# Reshaping a minibinder against a ribonuclease P protein

Target, the ribonuclease P protein component from Alphaproteobacteria: MEVLISPLRKRSQFLRIAQKGRKFSSAGLILQMHKLDEVTDAKIQGGKRIIEVGYTASQKVGSAIYRNKAKRRLRSIAMKVLLKHAKWGHEYVLIARRSTNGVDFNSLTRELEHCLKKLNVYRK

Starting binder, a helical design of 93 residues: EDDFESEEERRLYEKLKEIFYRLYDLLKEEGASREELKEEFYRQLGSSSEPLAEHREELAEAMVGFIMEQAKNPDGSPDEYLIDYLVEIMALV

A model of the two together, with the target as the first chain:
Amino acid sequence: MEVLISPLRKRSQFLRIAQKGRKFSSAGLILQMHKLDEVTDAKIQGGKRIIEVGYTASQKVGSAIYRNKAKRRLRSIAMKVLLKHAKWGHEYVLIARRSTNGVDFNSLTRELEHCLKKLNVYRK
Amino acid sequence: EDDFESEEERRLYEKLKEIFYRLYDLLKEEGASREELKEEFYRQLGSSSEPLAEHREELAEAMVGFIMEQAKNPDGSPDEYLIDYLVEIMALV
């Protein structure tokens, strides 16, 4: 079944995931997820299932330049990993750490896969 | 080197972070209930911020829910990156 990654945009969505979701922390990122109680037609577009993904970096990561770099790196691994392996019917947030910009891309990729498995949202 | 849009946003961020740690201690040290945590949230927030007034219930539910979920973790203190993230999005009005 084909999946499309779409940005999580609304403050209320981020708050809901923080309030109700689970998380797993790796060395280079934190993955949060929340299982949707109800999946609407808005989560299917053009015959593809929509997975919404958010990307955040707090001030602990550094200045705006460093935070934006970290978010770009997280978006890149999300497109590589979540598109293929994230369970549908869930929302996700990738949270940068101070180390995010220093971990090589392949390692970040493997860390994200590990997070999905630990949270039991990895699909083969 | 902070990145807040305004001094008001910074002040709200710092206030919400103080409230977070106060509530977390109440839960862990005194066993406060969800309702008691919400009451303390309202007490600590007070009338200090007009921008947050219309969102007080939403913010209380989000913070208390987060705190109670984090308290289930056996590894001690909540993850500070998650705390900063939560408080930053709560301070956006």
């Amino acid at each position: 079944m084909e999946v499309l990654i779409s940005p999580l945009r609304k403050r209320s969505q981020f708050l809901r995931i923080a309030q109700k979701g689970r998380k797993f922390s790796s060395a280079g990122l934190i993955l949060q997820m929340h299982k949707l109680d109800e999946v609407t037609d808005a989560k299917i577009q053009g015959g593809k299932r929509i997975i919404e993904v958010g990307y955040t970096a707090s001030q602990k990561v550094g200045s705006a330049i460093y935070r934006n770099k970290a978010k770009r790196r997280l978006r890149s691994i999300a497109m590589k990993v979540l598109l293929k392996h994230a369970k549908w019917g869930h929302e996700y947030v990738l949270i940068a750490r101070r180390s995010t910009n220093g971990v090589d891309f392949n390692s970040l990729t493997r860390e994200l896969e590990h997070c999905l498995k630990k949270l039991n949202v990895y699909r083969k | 080197e902070d990145d807040f849009e305004s001094e008001e946003e910074r002040r709200l961020y710092e206030k919400l972070k103080e409230i977070f740690y106060r509530l977390y201690d109440l839960l862990k040290e005194e066993g406060a209930s969800r309702e008691e945590l919400k009451e303390e949230f309202y007490r600590q927030l007070g009338s200090s911020s007009e921008p947050l007034a219309e969102h007080r219930e939403e913010l209380a539910e989000a913070m208390v829910g987060f705190i109670m979920e984090q308290a289930k973790n056996p590894d001690g203190s909540p993850d500070e990156y998650l705390i900063d993230y939560l408080v930053e999005i709560m301070a956006l009005v």

On the target, a helix carrying R11, F14, L15 and A18 lay beside strands bearing K23, I30, Q32, T56 and I95, with the basic K60, R67, R97 and R98 nearby. The binder met this surface mainly through helices 3 and 4. Every structure and binding verdict here came from computation, and none from measurement.

Each variant made substitutions in the template, meaning the best binder up to that point.

## I89Q and L92K

The binder's I89 rested against target F14 and L15, and both I89 and L92 hydrogen-bonded through their backbones to target R11. Together, I89Q and L92K were predicted to strengthen binding, and the variant became the template.

Q89 kept its backbone bond but gave up the hydrophobic contacts, while K92 only grazed R11. Elsewhere, binder Q70 formed hydrogen bonds to the backbone of target I17 and A18, which may have outweighed the losses.

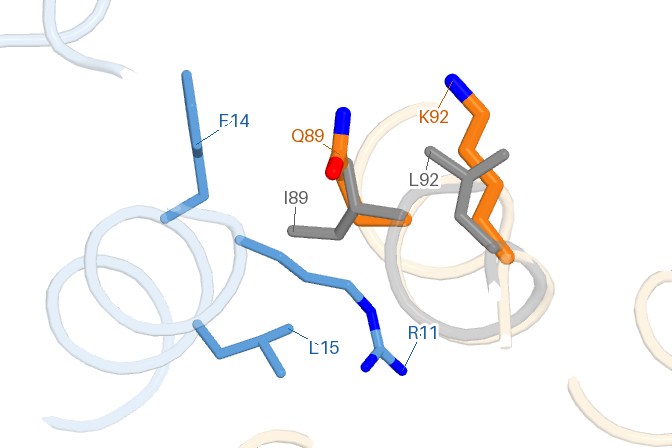
I89Q and L92K near target R11, F14 and L15, with old side chains gray, new ones orange and target residues blue. Dashes in these pictures mark polar contacts in a single prediction; the text follows the consensus of the predictions, so the two can differ.

## F66R, L82F, Y85L and Q89M

F66 touched target A18, and Q89's backbone bonded to target R11. L82 and Y85 covered the target's strands around I95, with Y85 also reaching F14. Predicted binding after these four substitutions was far weaker.

No reliable pose emerged. Changing so much of the central packing at once may have spoiled the fit.

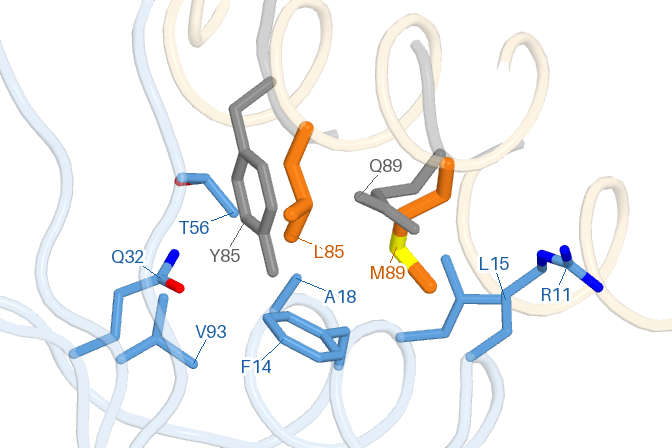
Y85L and Q89M with target residues including R11, F14 and T56.

## D2A and E80A

D2 brushed target Q59 and R67, while E80 formed a salt bridge with target K60. The double alanine variant looked like a far worse binder than the template in the prediction.

Its placement was uncertain. Both substitutions removed negative charge beside a basic surface, and the salt bridge seems the more significant loss.

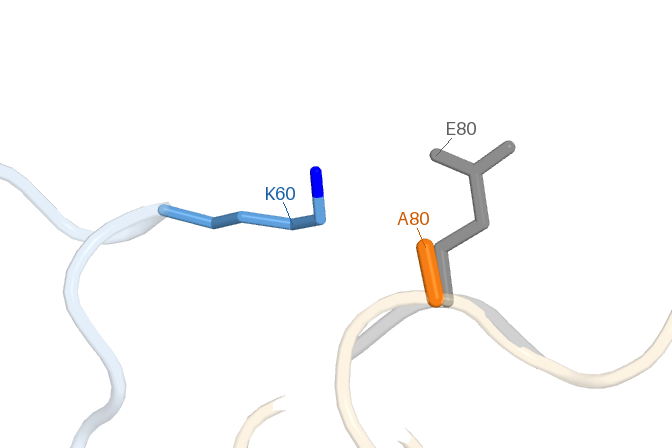
E80A beside target K60.

## F66M and K72Q

F66 lay against target A18, and K72's backbone bonded to target K23. With both substitutions made, the binder was expected to bind better, and they were carried forward.

M66 kept the A18 contact and added a backbone-to-backbone hydrogen bond there, while Q72 preserved the bond to K23. Binder Q70 also gained contacts with target K23 and Q32. A slimmer, flexible methionine may have let the backbones approach, though it was not tested alone.

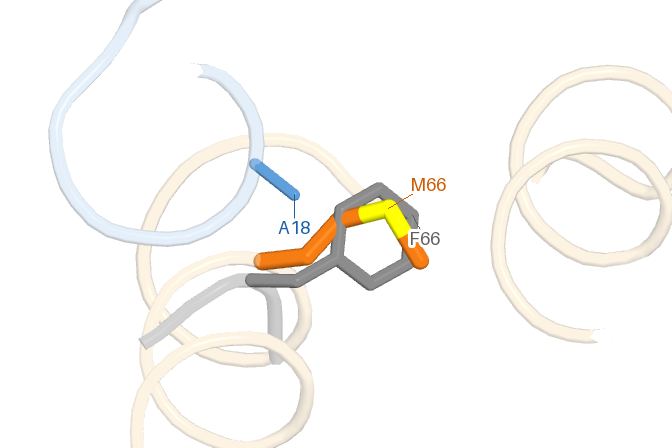
F66M beside target A18.

## E61M, E80R, Y81F and Y85R

E61 touched target Q19, and E80 paired with target K60. Y81 lay among the target's K60, V61, R97 and R98, bonding to the R98 backbone, and Y85 covered target F14, T56 and I95. This set was predicted to be highly detrimental.

The complex could not be modelled confidently. Plausibly, R80 repelled K60 and R85 pushed a charge into a largely hydrophobic patch.

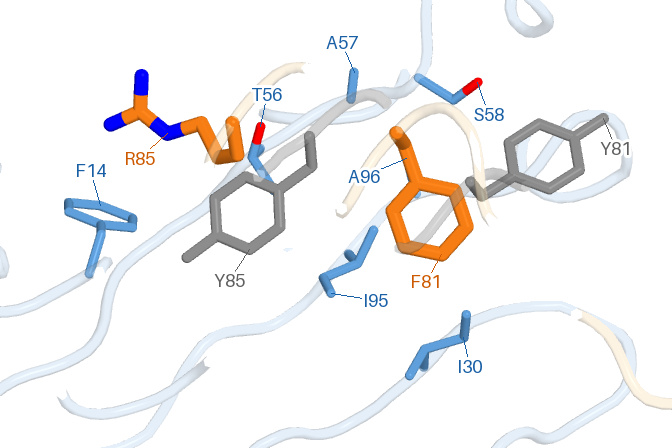
Y81F and Y85R with target residues including F14, T56 and I95.

## M66L, E69L, D84N and Y85A

Consider a variant altering M66 on target A18, E69 at the edge of target G21, D84 against target S58 and K60, and Y85 over target F14, T56 and I95. It sharply worsened predicted binding.

There was no dependable pose to inspect. Alanine cannot fill a tyrosine's space, and D84N removed an acid near K60, so either could have contributed.

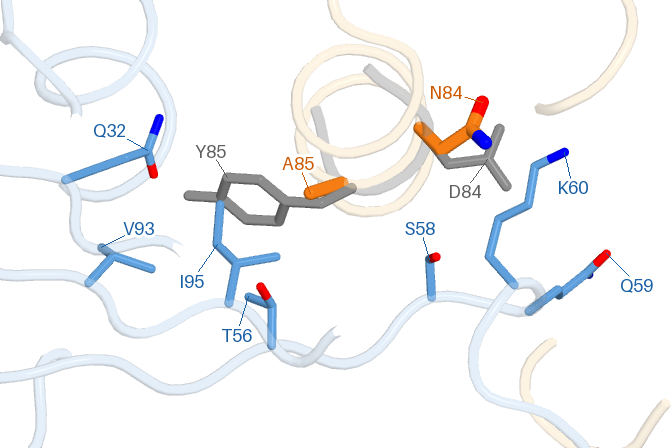
Y85A and D84N with target residues including T56, S58, K60 and I95.

## E69R, D79E, Y81F and E88D

E69 skimmed target G21, and D79 bonded to target K23 and S25. Y81 and E88 hydrogen-bonded to the target backbone at R98 and Q59, respectively. The four substitutions were computed to weaken binding greatly.

No convincing pose resulted. Even conservative swaps remove a hydroxyl or change a carboxylate's reach, and E69R added positive charge against a basic target, so the cause stayed open.

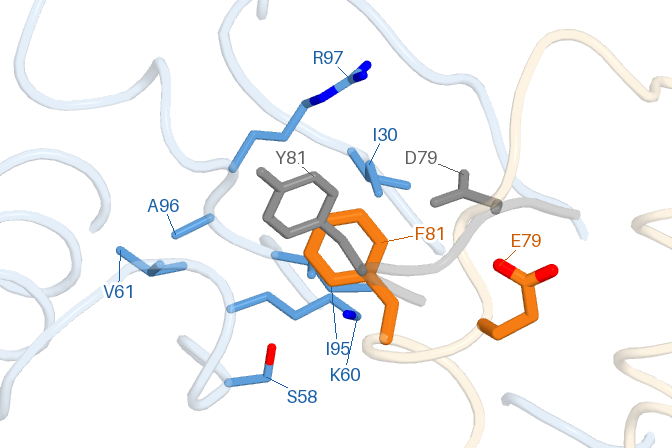
Y81F and D79E, with the variant overlaid on the template's pose, near target I30, K60 and R97.

## E58I and E80Y

E58 leaned on target L15, and E80 made its salt bridge to target K60. Modelled binding after E58I and E80Y was much weaker.

The binder found no well-defined position. Isoleucine might seem a natural partner for leucine, but it came with another loss of the acid at position 80, which may have dominated.

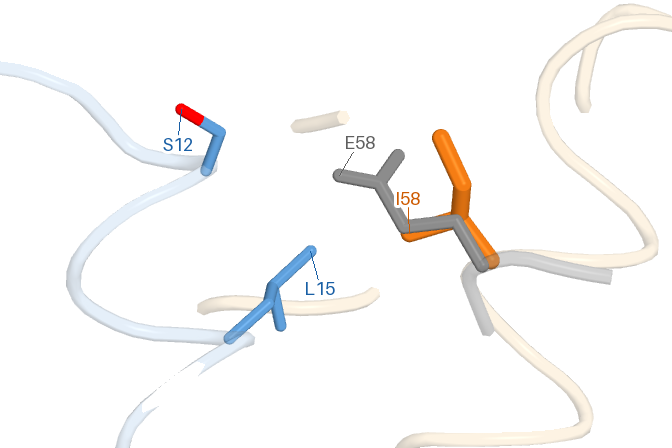
E58I near target S12 and L15.

## L59F

The binder's L59, on helix 3, only just reached target R11 and L15. The L59F variant looked like a better binder in the prediction and became the template.

F59 settled against both residues. Binder H55 gained a hydrogen bond to R11 and binder M90 reached L15, although D79 lost its bond to target S25. The larger ring probably filled spare room, offering a flat face to arginine and a nonpolar surface to leucine.

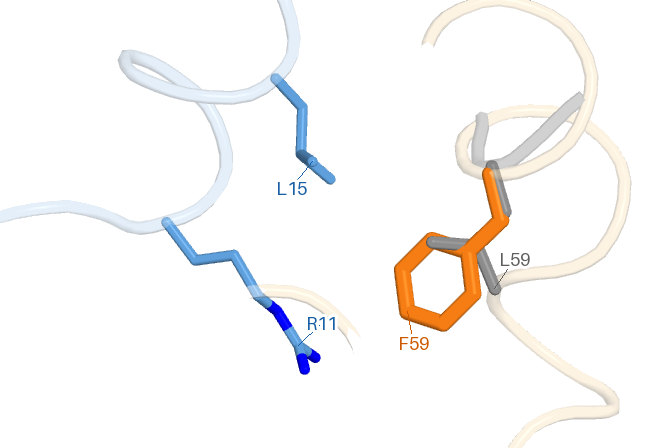
L59F beside target R11 and L15.

## E58N and M90L

E58 and M90 both touched target L15, and M90's backbone bonded to target R11. With E58N and M90L, the binder was expected to bind far worse.

The pose was too uncertain to read. Both replacements are shorter and may have left L15 poorly covered.

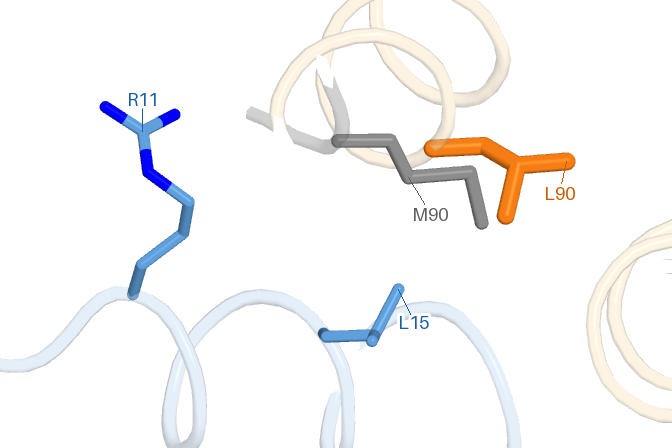
M90L near target R11 and L15.

## L12E, E18A, E69N and L82M

The binder's L12, E18 and E69 had no lasting target contacts, whereas L82 sat against target K23, Q32 and I95. The combination was predicted to be beneficial, and all four substitutions were kept.

M82 added target I30 to those contacts, and binder Y85 reached target V93. N69 grazed target Q19, while the helix 1 positions stayed clear of the interface. Methionine may have fitted the strands better, but the credit could not be separated.

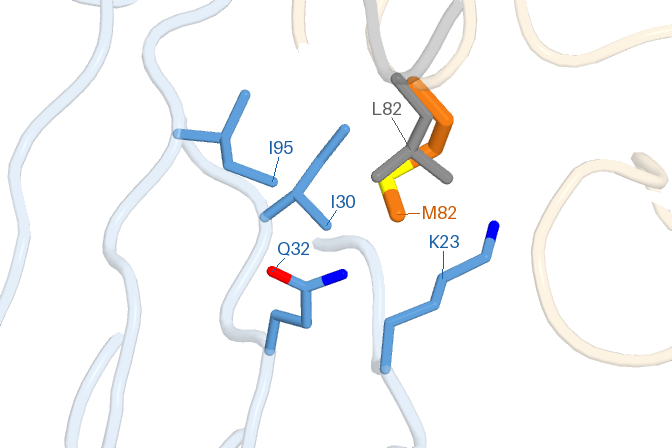
L82M with target K23, I30, Q32 and I95.

## D2S, D3R, E80Q and Y81P

D2 brushed target Q59, while D3 and E80 formed salt bridges with target R67 and K60. Y81 spanned target I30, K60, R97 and R98. Replacing all four severely worsened predicted binding.

S2, R3 and Q80 made no steady contacts, and P81 touched only R97. Binder E58 and F59 also came away from target L15. Lost charge pairing, and a proline in helix 4, probably loosened the wider interface.

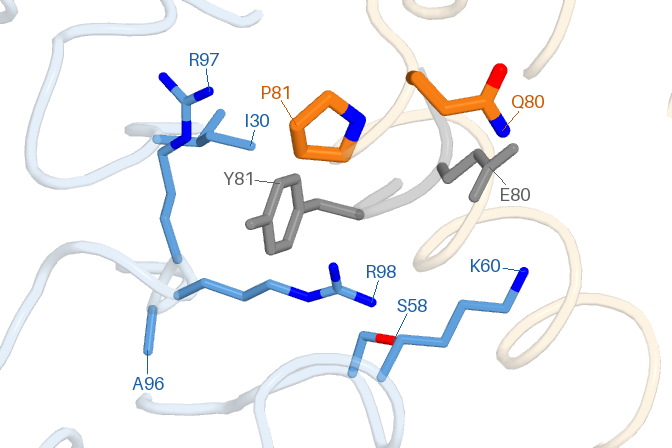
Y81P and E80Q with target residues including K60, R97 and R98.

## Y24F and A53Q

Neither Y24 on the binder's helix 1 nor A53 on helix 3 contacted the target consistently. The pair was computed to leave binding about as it was, so the template stayed.

The new side chains also stayed off the interface, which likely explains the indifference.

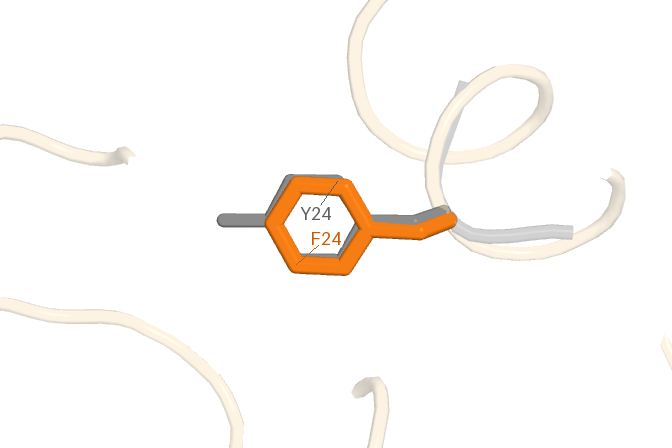
Y24F, with no target residue near enough to draw.

## F4Y, E61D, Y81N and K92E

F4 grazed target Q59, E61 touched target Q19, and K92's backbone bonded to target R11. Y81 bridged target I30, K60, R97 and R98. Predicted binding after these substitutions was far weaker.

Y4 and D61 kept their predecessors' contacts, and E92 gained a salt bridge to R11. N81, however, retained only I30, making the missing tyrosine the leading suspect.

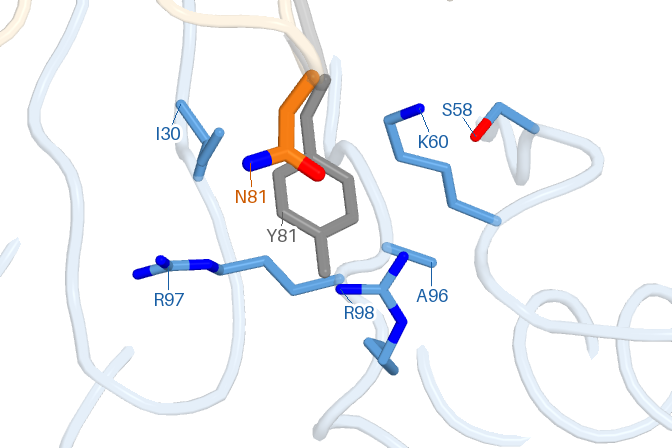
Y81N with target residues including I30, K60, R97 and R98.

## Y85L

Y85 now covered target F14, Q32, T56, V93 and I95, and hydrogen-bonded to Q32. The Y85L variant looked like a worse binder in the prediction.

L85 kept T56 and I95 and picked up target A57 and S58, but lost F14, V93 and Q32. Binder M66 also lost its backbone bond to target A18. Leucine apparently lacked the reach and the polar tip this spot suited.

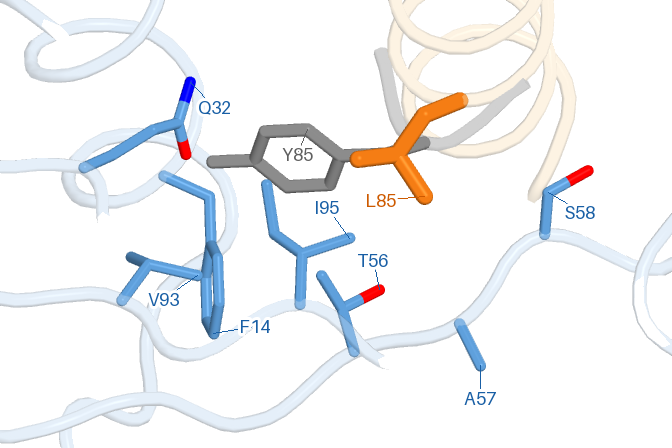
Y85L with target residues including F14, Q32, T56 and I95.

## E1Q, F20A, E29K and A53Q

None of these binder positions, at the N-terminus and on helices 1 and 3, held a steady target contact. With all four changed, the binder was expected to bind better, and this became the template.

Q1 merely brushed target Q59, and the others stayed away. Binder F4 closed onto Q59 and binder L86 onto target A18, while binder K17 no longer sat near the like-charged target K60. The effect was probably indirect, and the contacts do not reveal which substitution caused it.

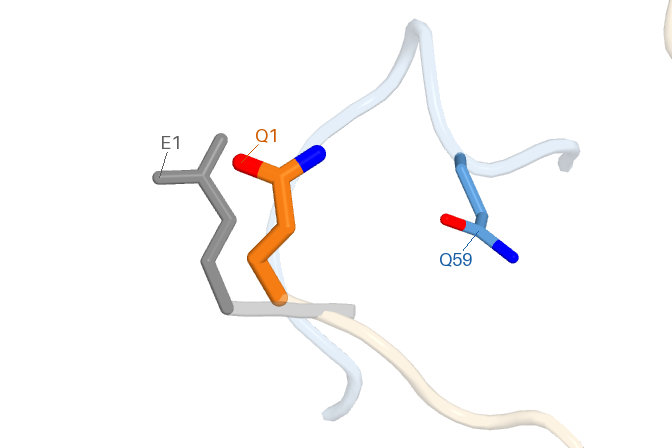
E1Q near target Q59.

## K92E

K92, in the binder's C-terminal loop, bonded to target R11 through its backbone. Applied alone, K92E was predicted to be roughly neutral and was not kept.

E92 lay against R11 and formed a salt bridge. Such pairs may gain little at an exposed edge, where water competes. The result also made K92E an unlikely cause of the predicted drop in the variant containing Y81N.

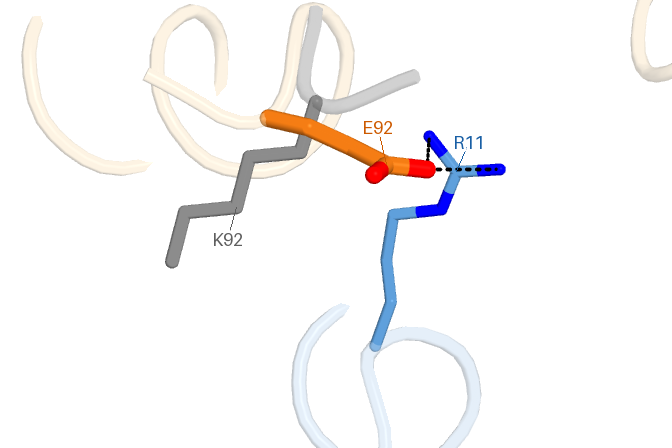
K92E beside target R11.

## E58D and M82H

E58 touched target L15, and M82 rested on target I30 and I95. Shortening the first to aspartate and changing the second to histidine greatly worsened modelled binding.

D58 lost L15. H82 left the isoleucines for target K23 and Q32, hydrogen-bonding to the latter. That bond seemingly could not repay the lost nonpolar contacts.

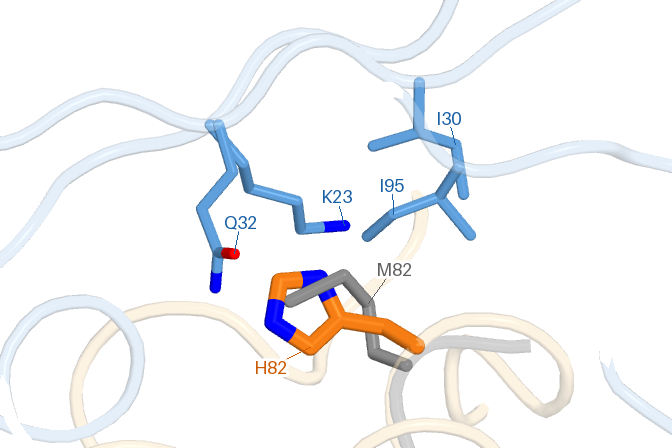
M82H with target K23, I30, Q32 and I95.

## M66Y

M66 sat against target A18 and shared a backbone-to-backbone hydrogen bond with it. M66Y was predicted to weaken binding greatly.

Y66 still touched A18, but the bond vanished, and binder Q70 lost its packing against target R22 and K23. The earlier phenylalanine lacked that bond too, suggesting that a ring here holds the chains apart.

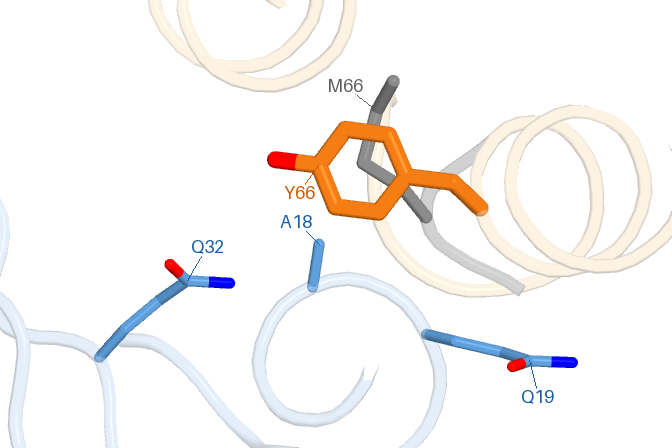
M66Y with target A18, Q19 and Q32.

## The final design

The best design overall came from the E1Q, F20A, E29K and A53Q variant: QDDFESEEERREYEKLKAIAYRLYDLLKKEGASREELKEEFYRQLGSSSEPLQEHREEFAEAMVGMIMNQAQNPDGSPDEYMIDYLVEQMAKV

It also carried L12E, E18A, L59F, F66M, E69N, K72Q, L82M, I89Q and L92K. Its interface was modelled confidently, and its predicted binding was far better than the starting binder's.

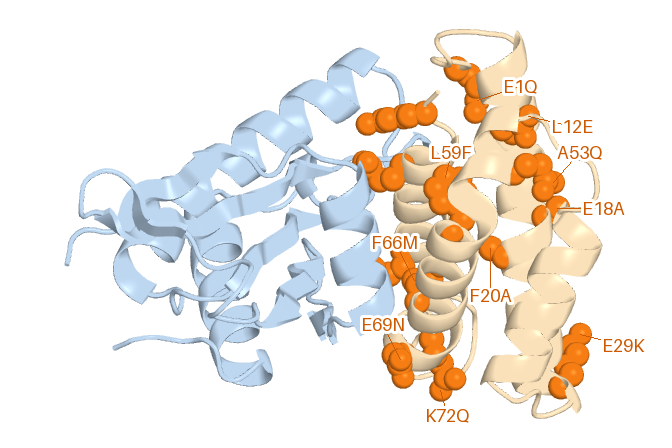
The final complex, with the target pale blue, the binder pale orange and side chains that differ from the start as orange spheres.

## What this target wants

Along the target's helix, the predictions favored phenylalanine at binder position 59, against R11 and L15, and methionine at 66, against A18. Beside them, binder Q70 hydrogen-bonded to the target's backbone and Q32. Over the target's strands, they favored tyrosine at 85 and a flexible nonpolar residue at 82. Single substitutions supported the choices at 59, 66 and 85 most directly.

At the basic rim, the predictions favored keeping binder D3, D79 and E80 opposite target R67, K23 and K60, with binder Y81 reaching R97 and R98. Binder E58 and M90 also seemed worth keeping against target L15. All of these were changed only in combinations, so their individual importance is less certain.

The predictions argued against tyrosine at 66, a smaller side chain at 85, and combinations that removed E80 or Y81 or shortened E58. An extra salt bridge at 92 brought no clear gain. Overall, they favored closely fitted nonpolar contacts in the center, with acidic side chains preserved around the edge.